# Side-chain recognition at a helical site on a Bacteroidota glutaredoxin

A binder for this site on a Bacteroidota glutaredoxin must cover a helical surface of mixed chemistry. Alanine, tyrosine, leucine and valine offer nonpolar contact, but they lie among charged and polar groups that are costly to strip of water unless a partner is supplied. The starting design is a 77-residue minibinder.

Target sequence: MQFHPNELLLIYHDPSSSTGKQTRAYARSVSNHVNEVDLHNVRFTTTLWKEILNMLDCKPKDLLDKSNPEYQAKVRGNTFTMTGWLEVLMNNPHLLKAPIAVFNNRAVVCQKPTDILKLEVNSRSSSKVPPHLRPRVIE

Starting binder sequence: DELEEILKKIKGFSEKDVKEIIKILKKNDPDFKENLKNFRKYYGKDPRKALLRYLIFLRVMYPSPEIEKLYEYLKSQ

Modelled complex:
């Protein structure tokens, strides 16, 4: 799977939930071209997960539903290398806590459906960040 | 109300147009005020863009002939 310009990639494990339906609706309000991916049907590589984590600028465990009993059984208290974390994400899509949206080299965890609106250029909270301090494509 | 004032800022809309649009939105969106507020929060400097994006959202969440006609009207401008 590759990231395409002006295509919004919407990643879920539970697209039929009320939150998932709303997030999809907001995604389409952002881009005319939405690629919806259900992780039960599509296996992301560790390379793809690493790219997504870099865009999110977060730790792998921050993507996971810590209240899930399987998280408690398999993940809690363990120490993983980055490769190990990427394999946890690849093999356990059902532990994902919320949809993830990727658009034009930016990503957001959609903890609220409206979080996807942050991906719009005008939705950034500040335009005062100098260009050299902004996130780059390869971080 | 606050949402009516924002819609009045759209160039080319009369007060009658704004009232009709609000009537359509209220009829077709059970969460009208909250949903429009969310689009205003992120697109508030461009009310036409906010309304257009909101209508795209409604076309997915609560499709209806009224919403489709309103979307096509605004898109054509």
């Amino acid at each position: 799977m590759q990231f395409h310009p002006n295509e919004l990639l919407l990643i879920y494990h539970d697209p039929s939930s009320s939150t998932g339906k709303q997030t999809r609706a907001y995604a389409r309000s952002v881009s005319n071209h939405v690629n919806e991916v259900d992780l039960h049907n599509v296996r992301f590589t560790t390379t793809l997960w690493k790219e997504i984590l870099n865009m999110l600028d977060c730790k792998p465990k921050d993507l996971l539903d810590k209240s899930n009993p399987e998280y408690q059984a398999k993940v809690r208290g363990n120490t993983f290398t980055m490769t190990g974390w990427l394999e946890v994400l690849m093999n356990n899509p059902h532990l994902l806590k919320a949809p993830i949206a990727v658009f034009n080299n930016r990503a957001v965890v959609c903890q609220k459906p409206t979080d996807i609106l942050k991906l719009e250029v005008n939705s950034r909270s500040s335009s005062k960040v100098p260009p050299h301090l902004r996130p780059r494509v390869i971080e | 109300d606050e949402l009516e004032e924002i819609l009045k800022k759209i160039k080319g809309f009369s007060e009658k147009d704004v009232k009709e649009i609000i009537k359509i939105l209220k009829k077709n969106d059970p969460d009208f005020k909250e949903n429009l507020k969310n689009f205003r929060k992120y697109y508030g400097k461009d009310p036409r863009k906010a309304l257009l994006r909101y209508l795209i959202f409604l076309r997915v969440m609560y499709p209806s002939p009224e919403i489709e006609k309103l979307y096509e009207y605004l898109k054509s401008q």

The binder's third and fourth helices face two stretches of the target, Lys21 to Val30 and Thr114 to Val121. Every structure and binding effect described here is computed, not measured. Each variant carries one or more swaps in the binder and is compared with the template, the best design up to that point.

1. R53E+I56V changes the fourth helix. Binder Arg53 hydrogen-bonds to the backbone of target Ser29 and forms a salt bridge with target Glu120, while Ile56 rests against target Arg28 and Ser29. The pair is predicted to be very harmful and is dropped. No reliable complex emerges. Glutamate probably repels Glu120 and cannot donate the hydrogen bond, though the smaller valine may share the blame.

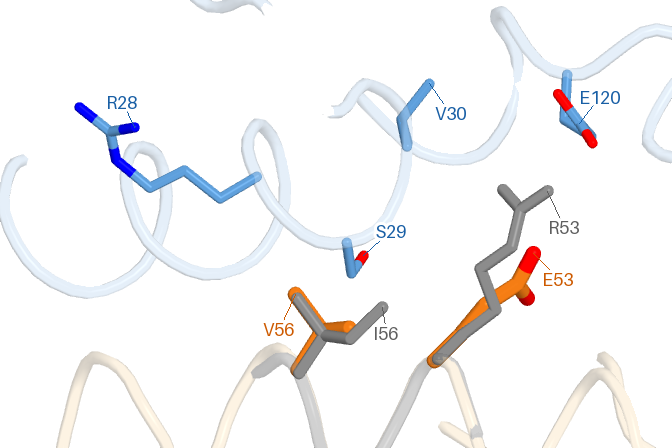
R53E+I56V laid onto the template's pose near target Arg28, Ser29, Val30 and Glu120, with old side chains gray, new ones orange and target residues blue. The close-ups each come from a single predicted structure, whose polar contacts are dashed; the text counts only contacts that most of the models share.

2. R53K alone replaces the arginine that links target Ser29 and Glu120. This swap is predicted to strengthen binding, and the variant becomes the template. Lys53 keeps the contact with Ser29 and the bond to its backbone, but lacks the salt bridge in this model. Lysine preserves a positive hydrogen-bond donor, yet the contacts do not explain why it outdoes arginine.

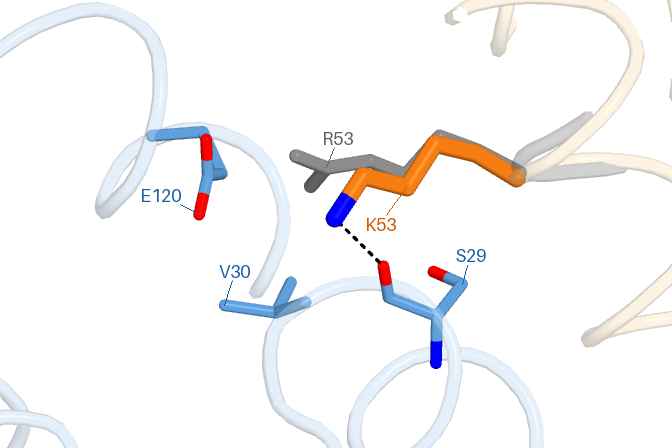
R53K beside target Ser29, Val30 and Glu120.

3. Y42F+F57L alters binder Tyr42, which lies against target Leu117, Lys118 and Val121, and Phe57, which covers target Ala25 and Tyr26. Binding is predicted to weaken sharply, so the template stands. The variant cannot be placed with confidence. Leucine may cover the patch less well than a flat ring, but the loss of the tyrosine hydroxyl is not tested separately.

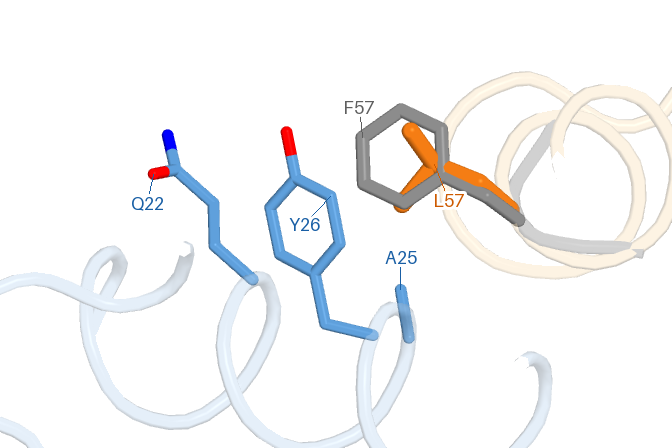
F57L laid onto the template's pose near target Gln22, Ala25 and Tyr26.

4. Y42V+Y43I replaces adjacent binder tyrosines, the first touching target Leu117, Lys118 and Val121, the second target Glu120. The combination is predicted to be harmful and is set aside. Its position on the target is uncertain. Short, β-branched side chains have less reach and favor helices less, which could matter at either position.

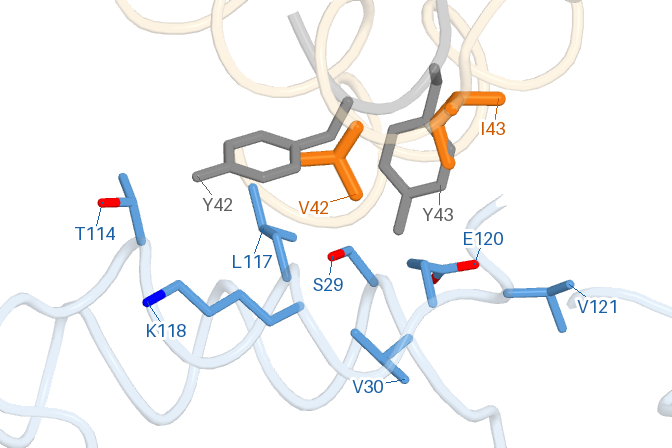
Y42V+Y43I with target Ser29, Val30, Thr114, Leu117, Lys118, Glu120 and Val121.

5. V60D puts an acid in place of the binder valine that touches target Ala25 and Arg28. It is predicted to be harmless but no help, and the template is unchanged. Asp60 keeps those contacts, forms salt bridges with target Arg24 and Arg28, and hydrogen-bonds to the Ala25 backbone. Elsewhere, binder Asn35 gains a hydrogen bond to target Tyr26. The new bonds may only repay the cost of taking a carboxylate out of water.

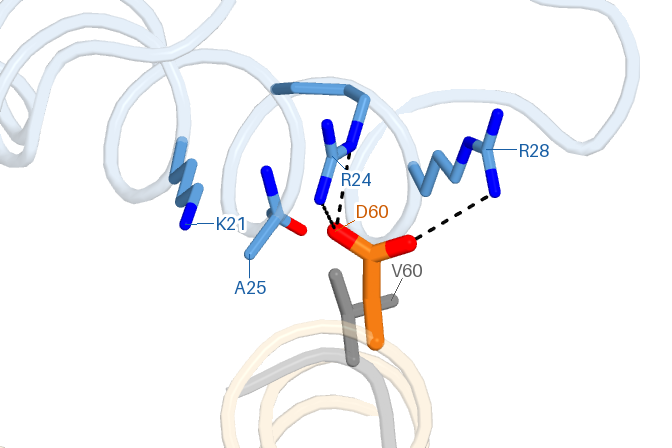
V60D among target Lys21, Arg24, Ala25 and Arg28.

6. Y73F removes a hydroxyl from the binder's fifth helix, where Tyr73 has no lasting contact with the target. Predicted binding stays about the same, and the swap is not kept. Phe73 also remains out of contact, which probably explains the indifference. Binder Lys49 comes near the like-charged target Arg124 without evident cost.

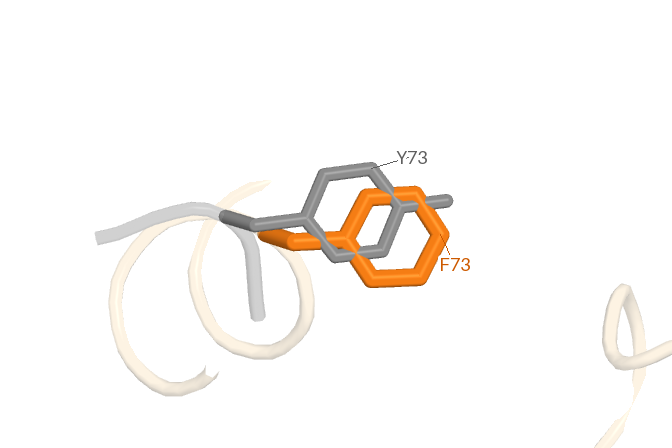
Y73F, with no target residue close enough to draw.

7. F39L exchanges the binder ring that sits against target Tyr26 and Ser29 for a branched aliphatic group. This single swap is predicted to be severely harmful, and Phe39 stays. The model no longer finds a dependable binding arrangement. Since leucine is also hydrophobic, the ring's size and flat shape seem to matter beside Tyr26.

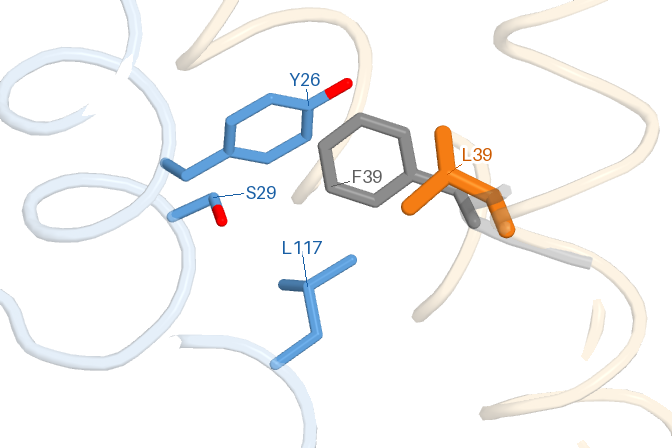
F39L laid onto the template's pose near target Tyr26, Ser29 and Leu117.

8. N38V+V60D changes binder Asn38, which hydrogen-bonds to target Tyr26 and touches Thr114, along with Val60, next to target Ala25 and Arg28. Together they are predicted to be helpful, and both enter the template. Val38 nestles against Tyr26 and Thr114, and Asp60 pairs with Arg24 and Arg28. Binder Asn35 now bonds to Tyr26 and Lys53 bridges to Glu120, while Phe39 and Ile56 lose touch with Ser29, and Tyr42 with Lys118. Because V60D alone is neutral, the gain probably comes from the nonpolar valine, by itself or in concert with the aspartate.

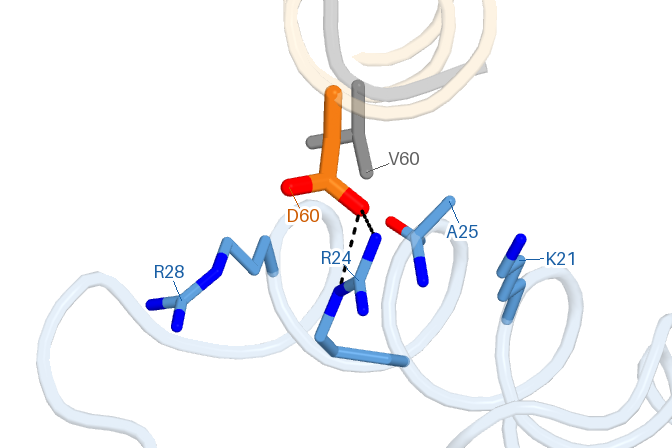
V60D in this variant, with target Lys21, Arg24, Ala25 and Arg28.

9. F57M+M61I reshapes binder Phe57, over target Ala25 and Tyr26, and Met61, against target Gln22 and Ala25. The variant is predicted to weaken binding greatly and is discarded. Met57 and Ile61 reach the same partners, and Ile61 adds target Lys21, but binder Lys53 loses a backbone hydrogen bond with Ser29. These small shifts hardly explain so large a drop. Flexible methionine or branched isoleucine may simply fit less closely.

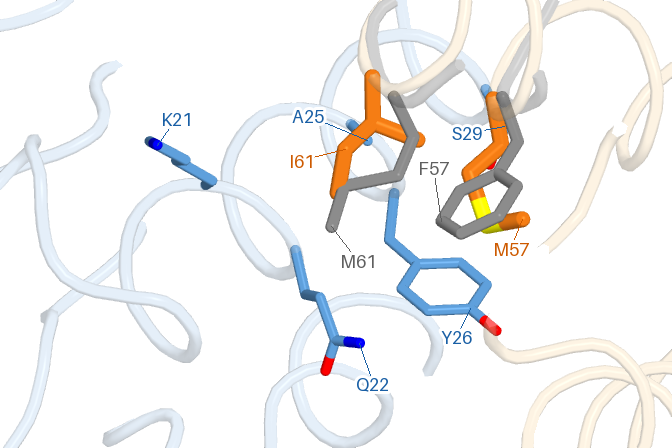
F57M+M61I facing target Lys21, Gln22, Ala25, Tyr26 and Ser29.

10. Y43K+F57W replaces binder Tyr43, now hydrogen-bonded to target Glu120, and Phe57, the ring over target Ala25 and Tyr26. A large loss of binding is predicted, and neither swap is retained. No trustworthy structure of the complex results. Lysine could in principle pair with Glu120, but it gives up the ring, and tryptophan may be too bulky for its place. The effects cannot be separated.

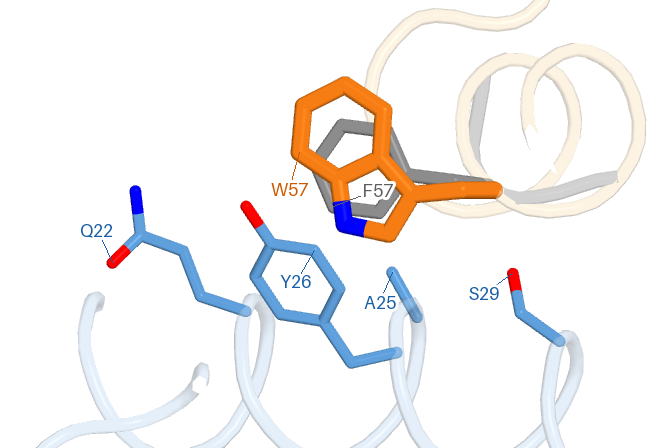
F57W laid onto the template's pose near target Gln22, Ala25, Tyr26 and Ser29.

11. K9Y+Y42H combines a swap at binder Lys9, away from the interface in the first helix, with one at Tyr42, which touches target Leu117 and Val121. The pair is predicted to strengthen binding and is carried forward. Tyr9 makes no persistent target contact, whereas His42 both touches Leu117 and hydrogen-bonds to its backbone. Binder Ile56 regains contact with Ser29, while Asn35 loses its bond to Tyr26 and Lys53 a backbone bond with Ser29. The compact, polar histidine ring is a plausible cause, although an indirect effect of Tyr9 cannot be excluded.

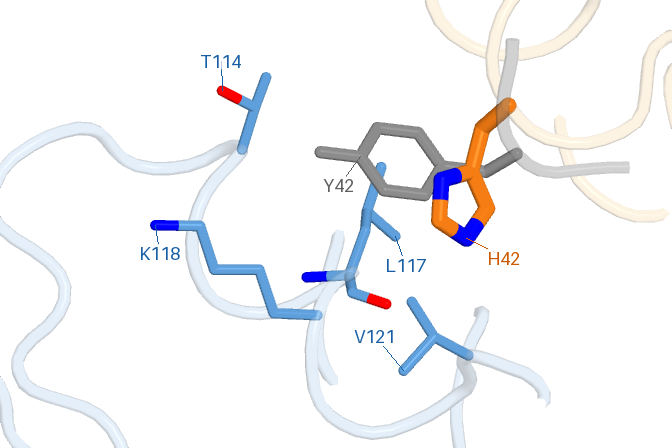
Y42H beside target Thr114, Leu117, Lys118 and Val121.

12. K45D+Y73F reverses the charge of Lys45, in a binder loop, and again replaces Tyr73. Neither original residue touches the target consistently. The predicted effect is neutral, leaving the template as it is. The binder shifts on the target and Asp45 forms a salt bridge with target Arg134, while Phe73 stays clear. An ion pair outside the main site may be too exposed to add much.

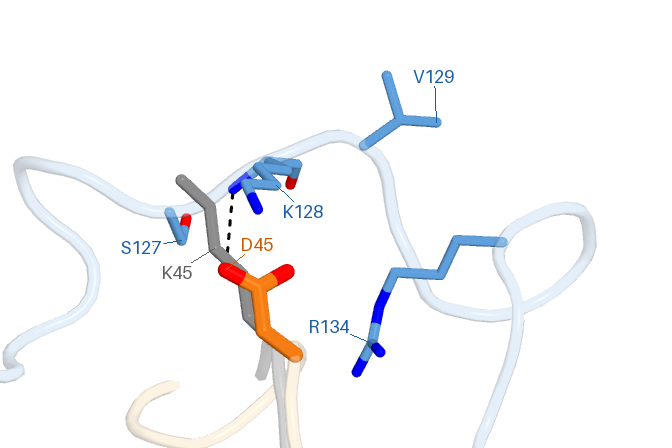
K45D with target Ser127, Lys128, Val129 and Arg134, the old binder laid onto the new pose.

13. N35H changes a residue in the binder's third helix that only grazes target Tyr26. The swap is predicted to be helpful and joins the template. His35 makes equally slight contact with Tyr26, so the contacts leave the gain unexplained.

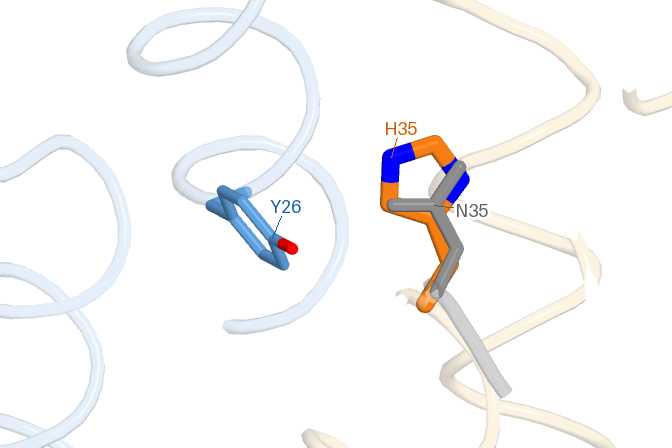
N35H near target Tyr26.

14. F57Q substitutes an amide for the binder ring covering target Ala25 and Tyr26. Binding is predicted to weaken drastically, and the template keeps Phe57. The variant settles into no credible complex. A polar, flexible side chain is probably a poor cover for this nonpolar patch. This is the first swap at position 57 made alone, and it agrees with the losses of the paired variants carrying leucine, methionine or tryptophan.

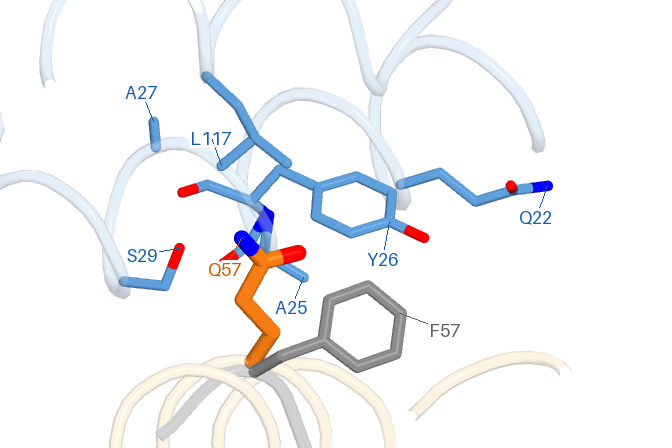
F57Q laid onto the template's pose near target Gln22, Ala25, Tyr26, Ala27, Ser29 and Leu117.

15. K45D by itself changes the loop lysine, which has no stable partner on the target. It is predicted to be harmless, without benefit, and is not adopted. Asp45 now just brushes target Arg136. The change of partner from variant 12 suggests that the loop has no fixed place against the target's C-terminal end.

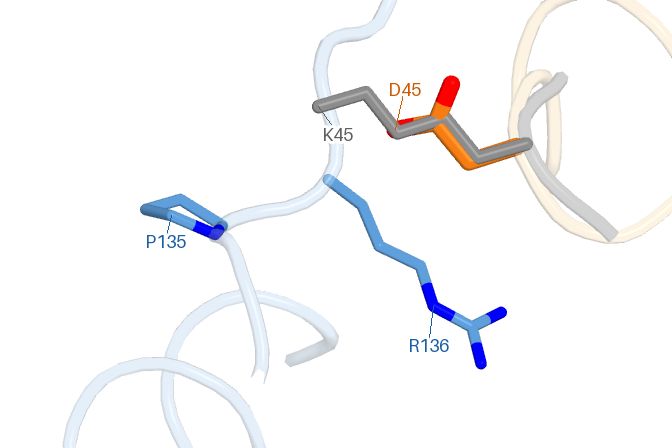
K45D near target Pro135 and Arg136, the old binder laid onto the new pose.

16. F13L replaces a phenylalanine in another binder loop, out of regular contact with the target. No appreciable change in binding is predicted, so the template is retained. Leu13 likewise stays off the target. The contrast with F39L suggests that the cost of losing a ring depends on what it faces.

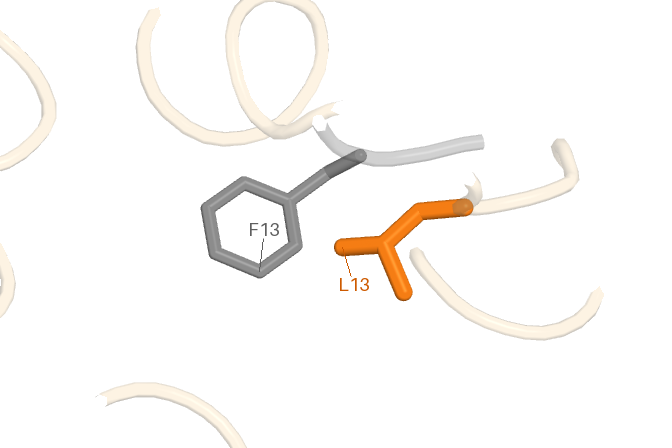
F13L, with no target residue within drawing range.

17. H42Y+K53Q alters binder His42, which bonds to the backbone of target Leu117 and touches Leu117 and Val121, and Lys53, which bonds to the backbone of target Ser29 and bridges to Glu120. This variant is predicted to be highly harmful and is rejected. Tyr42 merely touches Leu117, and Gln53 keeps only the Ser29 hydrogen bond. Losing the Leu117 bond and losing the positive charge near Glu120 may both contribute.

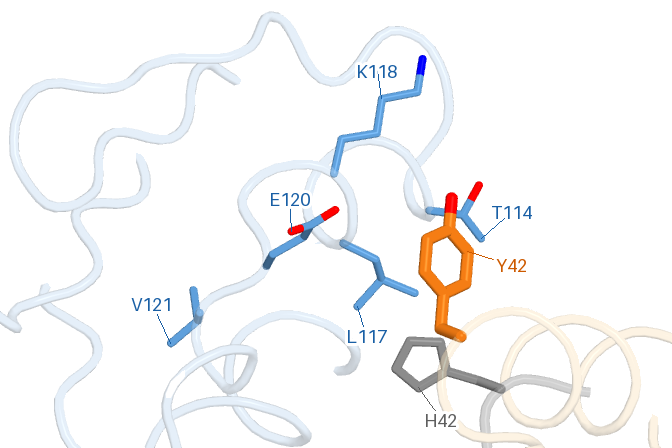
H42Y beside target Thr114, Leu117, Lys118, Glu120 and Val121.

18. K37R+K45D changes binder lysines in the third helix and the following loop, neither in sustained contact with the target. The pair is predicted to leave binding essentially unchanged and is not taken up. Arg37 and Asp45 find no steady partners either, which probably accounts for the lack of effect.

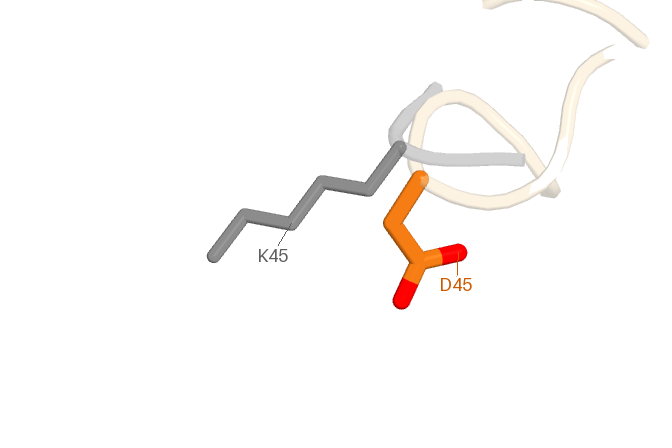
K45D in this variant, with no target residue near enough to show.

The best design overall is variant 13, carrying K9Y+N35H+N38V+Y42H+R53K+V60D. It is predicted to bind far better than the starting design, with a confidently modelled interface.

Final binder sequence: DELEEILKYIKGFSEKDVKEIIKILKKNDPDFKEHLKVFRKHYGKDPRKALLKYLIFLRDMYPSPEIEKLYEYLKSQ

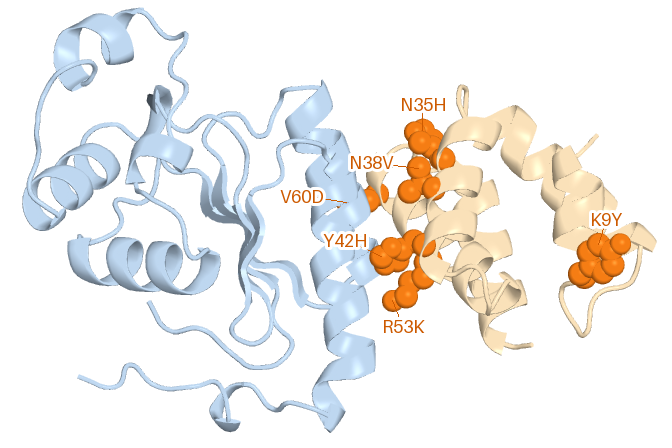
The final complex, with the target pale blue, the binder pale orange and side chains that differ from the start as orange spheres.

For this target, the predictions favor a nonpolar center with well-placed polar groups around it. Binder Phe39 and Phe57 carry that center, against target Tyr26 and its neighbors Ala25 and Ser29, and no variant replacing either holds up. Valine at 38 suits Tyr26 and Thr114. Ile56 and Met61 extend the contact along the same target helix, though neither is tested alone.

Around this center, position 53 favors a positive hydrogen-bond donor, preferably lysine, between the Ser29 backbone and Glu120. Histidine at 42 bonds to the Leu117 backbone and tyrosine at 43 to Glu120, but the evidence for both comes from paired swaps. Aspartate at 60 complements Arg24 and Arg28 without a predicted gain of its own, and histidine at 35 is favored for reasons that remain unclear.

The predictions argue against replacing the central rings, even with other hydrophobic groups, and against an acidic or neutral residue at 53, although those swaps also come only in pairs. They give little reason to alter positions 13, 37, 45 or 73, or to pursue salt bridges outside the main site.